The target is PTS sugar transporter subunit IIA from Vibrio, possibly a single domain of it. The site lies on helices and a neighboring loop, where hydrophobic side chains sit among lysines. The binder was a 125-residue nanobody, numbered sequentially along its chain.

Target sequence: MKTDEVIVKDVAGLHARPASLLVKSAKKFDADVFLEYDNKKANAKSIMALMKLGVKGGGKVTIWADGADEDVAVSEIVKSISSNFK

Starting nanobody: QVQLVESGGGVVQTGDSLMLSCTVSGHISGDYLVGWFRQTPRKQREFVAAILVSLGKTIYGNSVKGRFTVSRDNAKNMVYLRMNSLKPEDTAVYFCAVLIGEKGDAEDPGDYKYWGQGTQVTVSS

Predicted starting complex, target first:
């Protein structure tokens, strides 16, 4: 299992568009991928779970990945979030 | 089983507005997302918009953002698509669909379990 932390820079938080892009990114990896925020954990491959998580702008999230490609999964997802999906 | 019926399609002019309805009947355990897709001949279904019925949170495709609004009436088990500033390129068959389960991408038609039969929208120039 691999973990890392990242700040959501978008003022509106991890709202619908960033959440949709995150799901697309997470689906590329075989590892299980989760986000944790405010003591809640959401499957990063589920748009419904991410929308329910409610990450606010400036919020710190923990990325969890567990699987064969867990290191690449965490690295790429942290990079995507920190760059505001650019 | 779950059945979806779209209504409100028709022929309108460029710049007009139109509202589509999706009636969701049958039992769905837990939360679900209702998505709108559209299809022209010889093209794959294009994501239009979606709504998480429990929270009313919405997602819009880039081509319709700012012009279309998705909403819900949970008491009637209905989801609506208000389409404003219609253009000829909005001409398509519009489908509503339901996404359930623990994973799925709102923009991927392959992740939706139940589909309606579609309603035609034609926008004249």
């Amino acid at each position: 299992m691999k973990t890392d932390e990242v700040i959501v820079k978008d003022v509106a938080g991890l709202h619908a568009r960033p959440a949709s892009l995150l799901v697309k990114s997470a689906k590329k990896f075989d590892a299980d991928v989760f986000l944790e925020y405010d003591n809640k954990k959401a499957n990063a491959k589920s748009i419904m779970a991410l929308m329910k998580l409610g990450v606010k702008g400036g919020g710190k999230v923990t990325i969890w990945a567990d699987g064969a490609d867990e290191d690449v999964a965490v690295s790429e997802i942290v990079k995507s979030i920190s760059s505001n999906f650019k | 089983q779950v059945q979806l019926v779209e209504s409100g399609g028709g022929v309108v002019q460029t710049g007009d507005s139109l509202m589509l309805s999706c009636t969701v009947s049958g039992h769905i355990s837990g939360d679900y997302l209702v998505g709108w897709f559209r299809q022209t001949p010889r093209k794959q279904r294009e994501f239009v918009a979606a709504i998480l019925v429990s929270l009313g949170k919405t997602i819009y495709g880039n081509s319709v953002k700012g012009r279309f609004t998705v909403s819900r009436d949970n008491a009637k088990n209905m989801v609506y698509l208000r389409m404003n500033s219609l253009k000829p390129e909005d001409t398509a068959v519009y489908f509503c669909a339901v996404l359930i389960g623990e994973k799925g991408d709102a923009e991927d038609p392959g992740d939706y379990k139940y589909w309606g039969q579609g309603t035609q929208v034609t926008v004249s120039s």

All structures and outcomes described here were computed, not measured. Each step was made on the best design so far and compared with it.

The first step was Lys103→Glu in the binder's CDR3, where the lysine lay against target Lys45. With this swap, predicted binding got better, and it was kept. The glutamate still rested on Lys45, and binder Leu99 reached target Met48, although binder Asp108 lost its salt bridge to Lys27. Removing a positive charge beside a target lysine probably relieved repulsion.

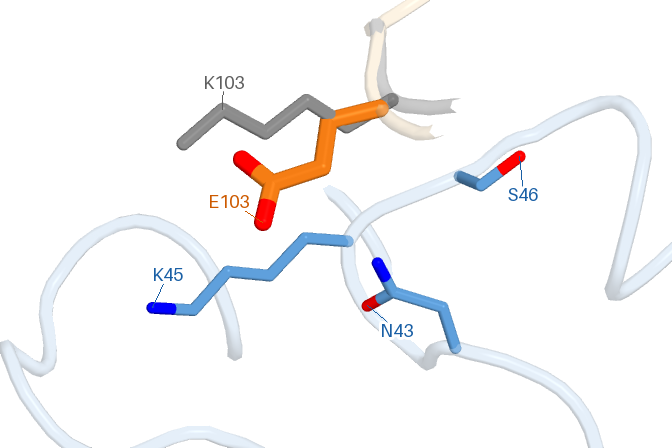
Lys103→Glu near target Asn43, Lys45 and Ser46, with the old side chain gray, the new one orange and target residues blue. Only one of the repeated predictions is pictured each time, with dashes for its possible hydrogen bonds; only those that persist from model to model count as bonds in the text.

Next came Leu99→Tyr, at the CDR3 leucine now touching target Met48. In its presence, modelled binding appeared diminished. The tyrosine reached both Ile47 and Met48, but binder Glu102 lost a backbone hydrogen bond to target Asn43, and binder Asp105 left Val23. The ring may have nudged the loop out of place.

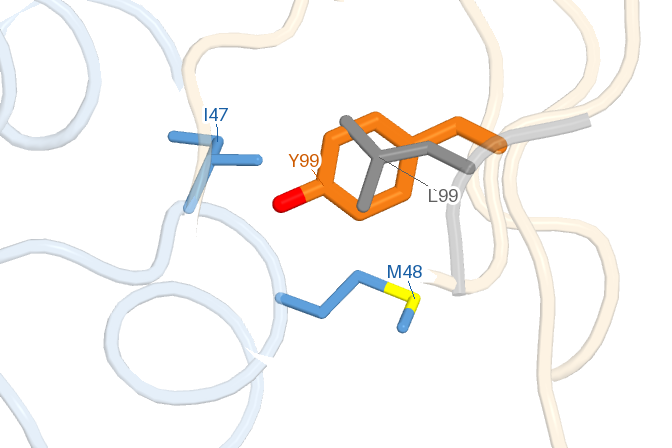
Leu99→Tyr with target Ile47 and Met48.

Gly101→Met replaced a CDR3 glycine that only grazed target Met48. The variant was predicted to bind worse. Methionine made no more contact than glycine had, and the hydrogen bond from Glu102 to target Asn43 was again lost. The loop may need glycine's flexibility here.

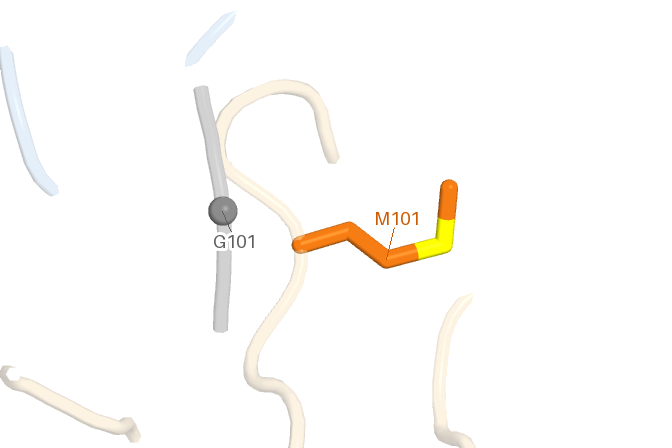
Gly101→Met, with no target residue near enough to draw.

Glu107→Tyr + Asp108→Glu changed adjacent CDR3 residues. Glu107 had formed salt bridges with target Arg17 and Lys24 and a hydrogen bond with Ser20, while Asp108 brushed Lys27. The pair was computed to preserve affinity and was not kept. Tyr107 settled against Ser20, Glu108 paired with Lys24, and binder Asp105 gained a hydrogen bond to Ser20, so gains and losses perhaps cancelled.

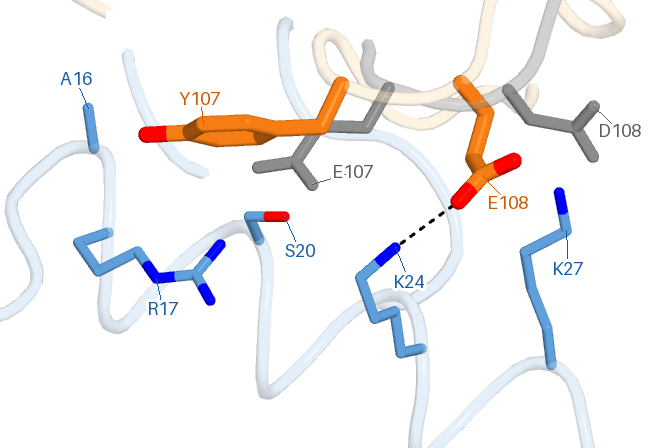
Glu107→Tyr + Asp108→Glu near target Arg17, Ser20, Lys24 and Lys27.

Leu99→Phe + Gly101→Phe put rings in place of the leucine resting on target Met48 and the glycine skimming it. With both acquired, the complex was expected to be less stable. Phe99 touched Ile47 and Met48, whereas Phe101 stayed at the fringe. Either could have been responsible, since enlarging each position alone had already been unfavorable.

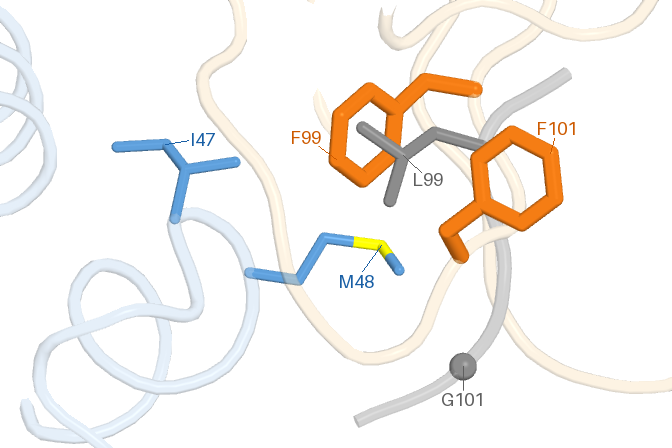
Leu99→Phe + Gly101→Phe with target Ile47 and Met48.

Asp108→Glu was then tried alone, lengthening a side chain that scarcely reached target Lys27. Predicted binding stayed about where it was, and the aspartate remained. The glutamate found no lasting partner, suggesting that this position contributed little.

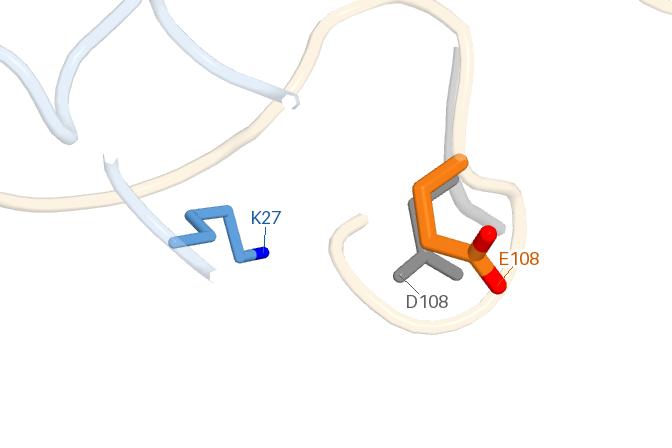
Asp108→Glu with target Lys27.

Gly104→Arg + Ala106→Lys altered the middle of CDR3. The glycine had made backbone hydrogen bonds with the backbone of target Lys45 and Ile47, and the alanine sat against Ile47. With these swaps, modelled binding appeared greatly diminished, and the nanobody could not be placed reliably. Long, positive side chains probably crowded a close approach to a lysine-rich surface, though their separate effects are unknown.

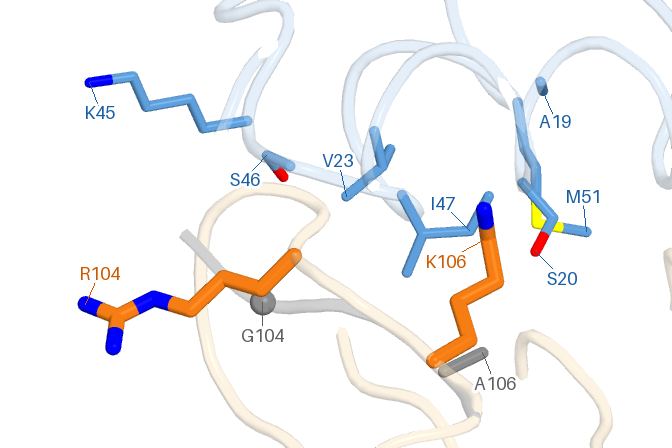
Gly104→Arg + Ala106→Lys laid onto the earlier design's pose, near target Val23, Lys45, Ser46 and Ile47.

In CDR2, Leu52→Arg + Thr58→Val replaced a leucine nestled against target Met48, Met51 and Lys52, and a threonine only marginally near Ala16 and Met51. This variant was predicted to bind far worse, with no trustworthy binding geometry. The arginine is the likelier culprit, as it would put a positive charge among methionines and beside a lysine, but it was not tested alone.

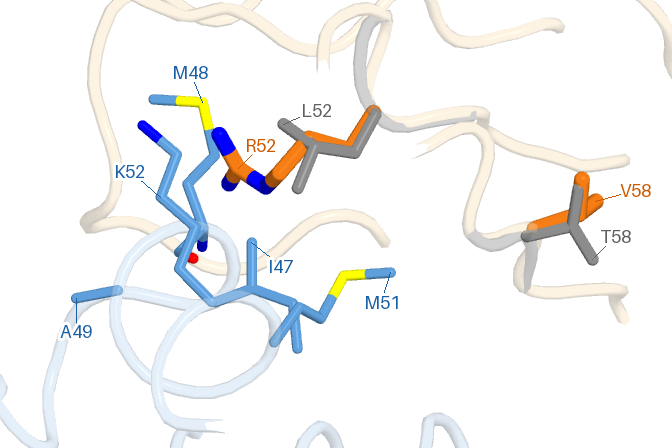
Leu52→Arg + Thr58→Val laid onto the earlier design's pose, near target Met48, Met51 and Lys52.

Leu52→Ile + Glu107→Tyr revisited that leucine on the target's methionines, along with the glutamate that engaged Arg17, Ser20 and Lys24. The combination was computed to enhance affinity, and both swaps were carried forward. Ile52 held Met48 and Met51 but no longer touched Lys52. Tyr107 lay against Ser20 and Ile47, and binder Asp105 hydrogen-bonded to Ser20. A better hydrophobic fit may have outweighed the lost salt bridges, although neither swap can take the credit alone.

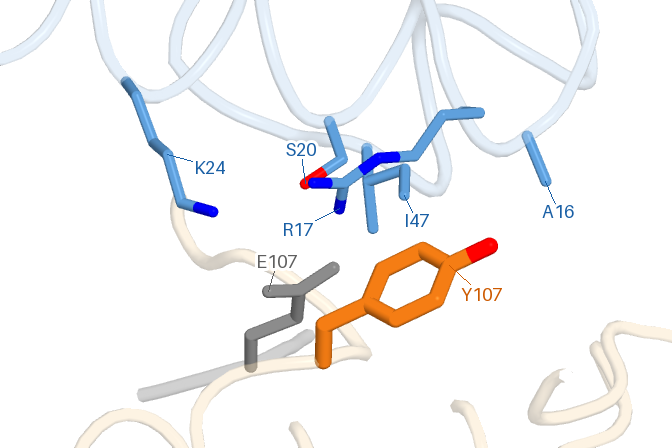
Glu107→Tyr near target Arg17, Ser20, Lys24 and Ile47.

Asp105→Phe + Tyr107→Gly removed the aspartate bonded to target Ser20 and Lys24, and the tyrosine covering Ser20 and Ile47. The resulting complex was expected to be much less stable. Phe105 spread across Ser20, Val23, Lys24 and Lys27, but Gly107 made no persistent contact, and binder Ile59 and Ala106 came away from Ala16 and Ile47, respectively. Broad contact apparently could not replace the polar bonds and the tyrosine together.

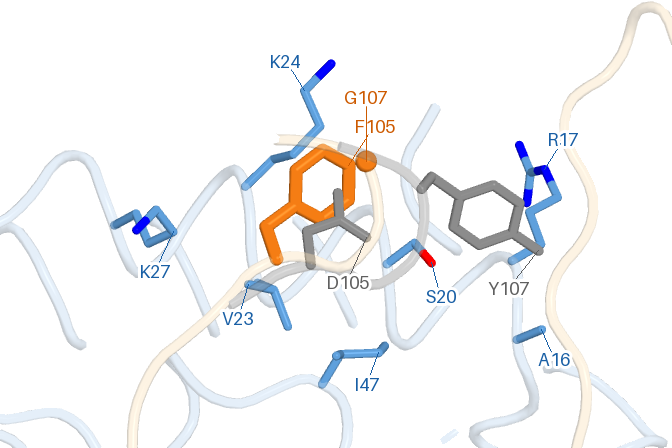
Asp105→Phe + Tyr107→Gly near target Ser20, Val23, Lys24, Lys27 and Ile47.

Asp108→Glu returned in the updated design, where the aspartate had no regular partner. Once more, predicted binding hardly moved, and the swap was set aside. Glu108 did form a salt bridge with target Lys24, but exposed ion pairs often gain little because both partners are already well solvated.

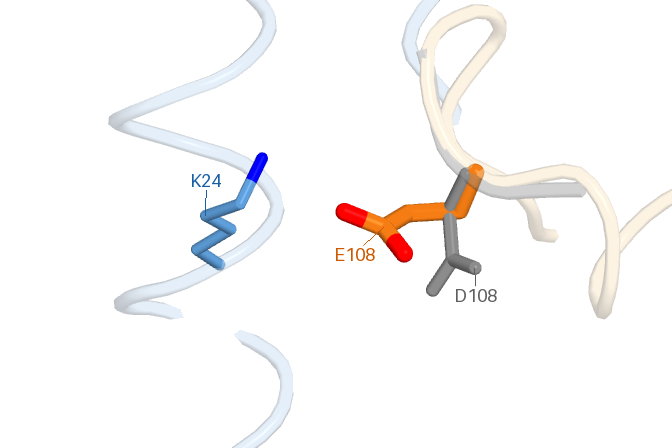
Asp108→Glu with target Lys24.

Asp31→Tyr + Ile59→Tyr spanned CDR1 and CDR2. The aspartate had touched target Met48 and paired with Lys52, while the isoleucine leaned on Ala16 and Met51. In the presence of both tyrosines, modelled binding appeared sharply diminished, and the placement became uncertain. One or both rings may have been too bulky.

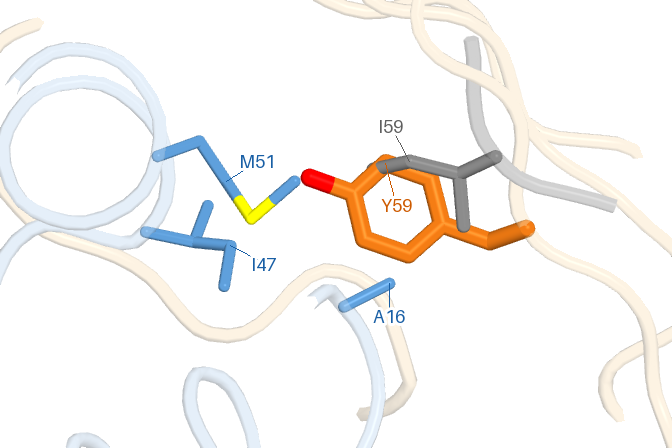
Ile59→Tyr with target Ala16, Ile47 and Met51.

Asp31→Met + Ile100→Thr replaced the same aspartate beside target Met48 and Lys52, plus a CDR3 isoleucine with no consistent contact. The variant was predicted to bind better and became the best design so far. Met31 gave up the salt bridge and lay along Met48 and Lys52, plausibly suiting the hydrocarbon part of the lysine. Thr100 remained off the target, though an indirect effect on its loop cannot be excluded.

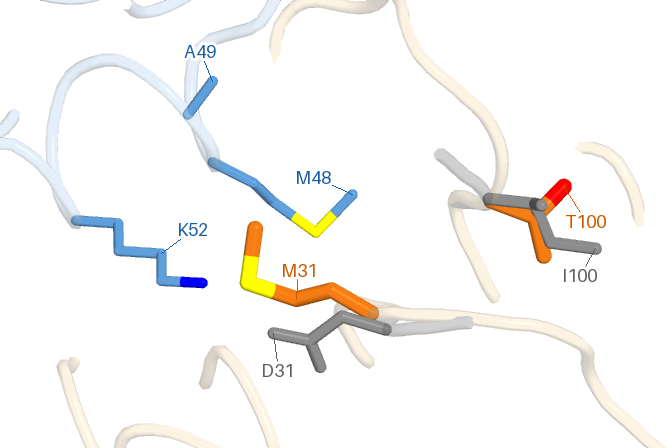
Asp31→Met + Ile100→Thr with target Met48, Ala49 and Lys52.

Glu103→Leu + Tyr107→Glu exchanged the glutamate on target Lys45 and the tyrosine on Ser20 and Ile47. This pair was computed to lower affinity. Leu103 touched Asn43 and Lys45, and Glu107 regained its salt bridge to Lys24, but binder Asp105 lost its hold on Ser20. That bond had appeared alongside Tyr107, so the ring may help seat the loop, although the leucine could share the blame.

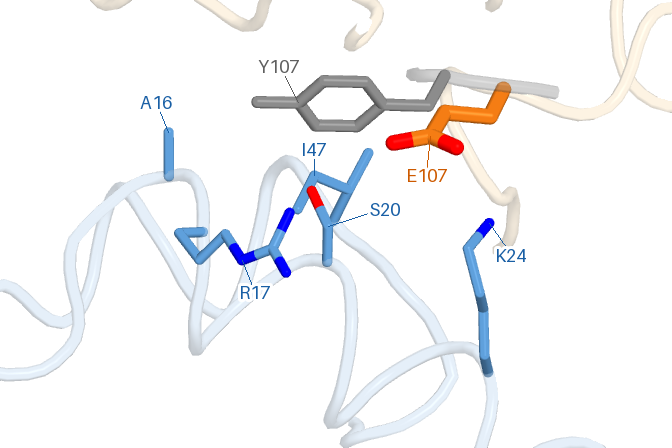
Tyr107→Glu near target Arg17, Ser20, Lys24 and Ile47.

Tyr32→Asp + Leu99→Phe changed a CDR1 and a CDR3 residue, each then in only faint contact with target Met48. With both swaps, the complex was expected to be less stable. The new side chains pressed on Met48, but binder Met31 lost Met48 and Lys52, and binder Lys57 lost its hydrogen bond to the Met51 backbone. Crowding around Met48 may have displaced more useful contacts.

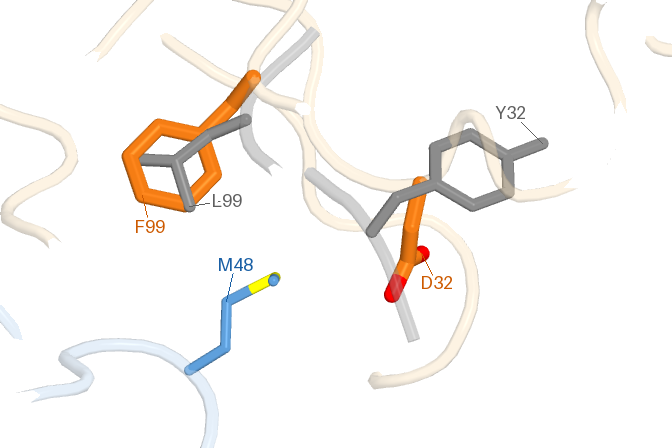
Tyr32→Asp + Leu99→Phe with target Met48.

Glu103→Gly removed the side chain resting on target Lys45. Predicted binding stayed much the same, and the glutamate was retained. Glycine only skimmed Lys45 and Ser46, suggesting that the earlier gain here came mostly from removing lysine. The hydrogen bond from binder Glu102 to target Asn43 also vanished, so its loss alone probably did not explain the earlier setbacks.

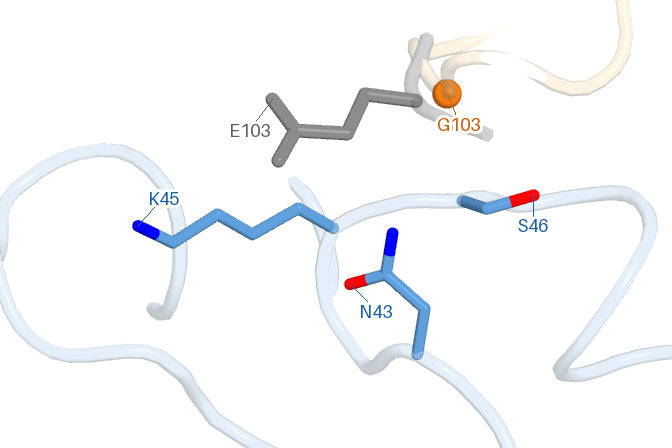
Glu103→Gly near target Asn43, Lys45 and Ser46.

The best design overall carried Asp31→Met + Leu52→Ile + Ile100→Thr + Lys103→Glu + Glu107→Tyr. It was predicted to bind far better than the starting nanobody, with a confidently modelled interface.

Final nanobody: QVQLVESGGGVVQTGDSLMLSCTVSGHISGMYLVGWFRQTPRKQREFVAAIIVSLGKTIYGNSVKGRFTVSRDNAKNMVYLRMNSLKPEDTAVYFCAVLTGEEGDAYDPGDYKYWGQGTQVTVSS

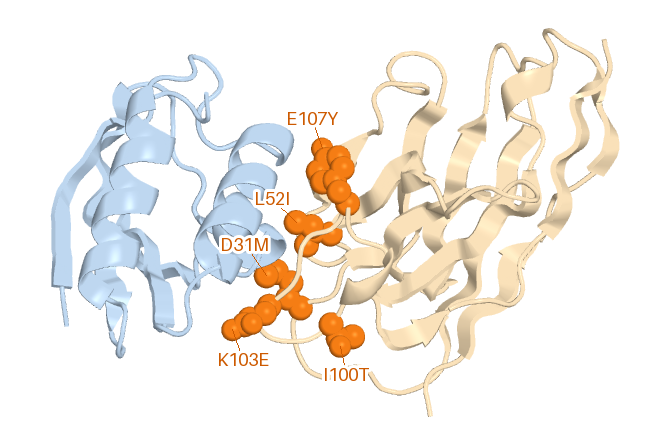
The whole final complex, with the target pale blue, the binder pale orange and side chains that differ from the start as orange spheres.

For this target, the predictions favor aliphatic or methionine side chains around target Met48, Met51 and Lys52, supplied by binder Met31, Leu33, Ile52, Leu55 and Ile59, with Lys57 bonding to the Met51 backbone. In CDR3, they favor small residues at 104 and 106, letting the loop pair with the backbone of target Lys45 and Ile47. Beside these, an aromatic residue at 107 covers target Ser20 and Ile47, while binder Asp105 and Asp111 meet target Lys24 and Lys27. Binder position 103 accepts glutamate or glycine, and 108 either acidic residue.

The predictions argue against lysine at binder position 103, rings at 99 and bulk at 101. Less certainly, because the swaps came in pairs, they disfavor positive charges at 52, 104 and 106, and tyrosine at 31 or 59. Extra contacts or salt bridges did not in themselves improve predicted binding, and the favored designs fitted the hydrophobic patch while leaving the close approach of CDR3 intact.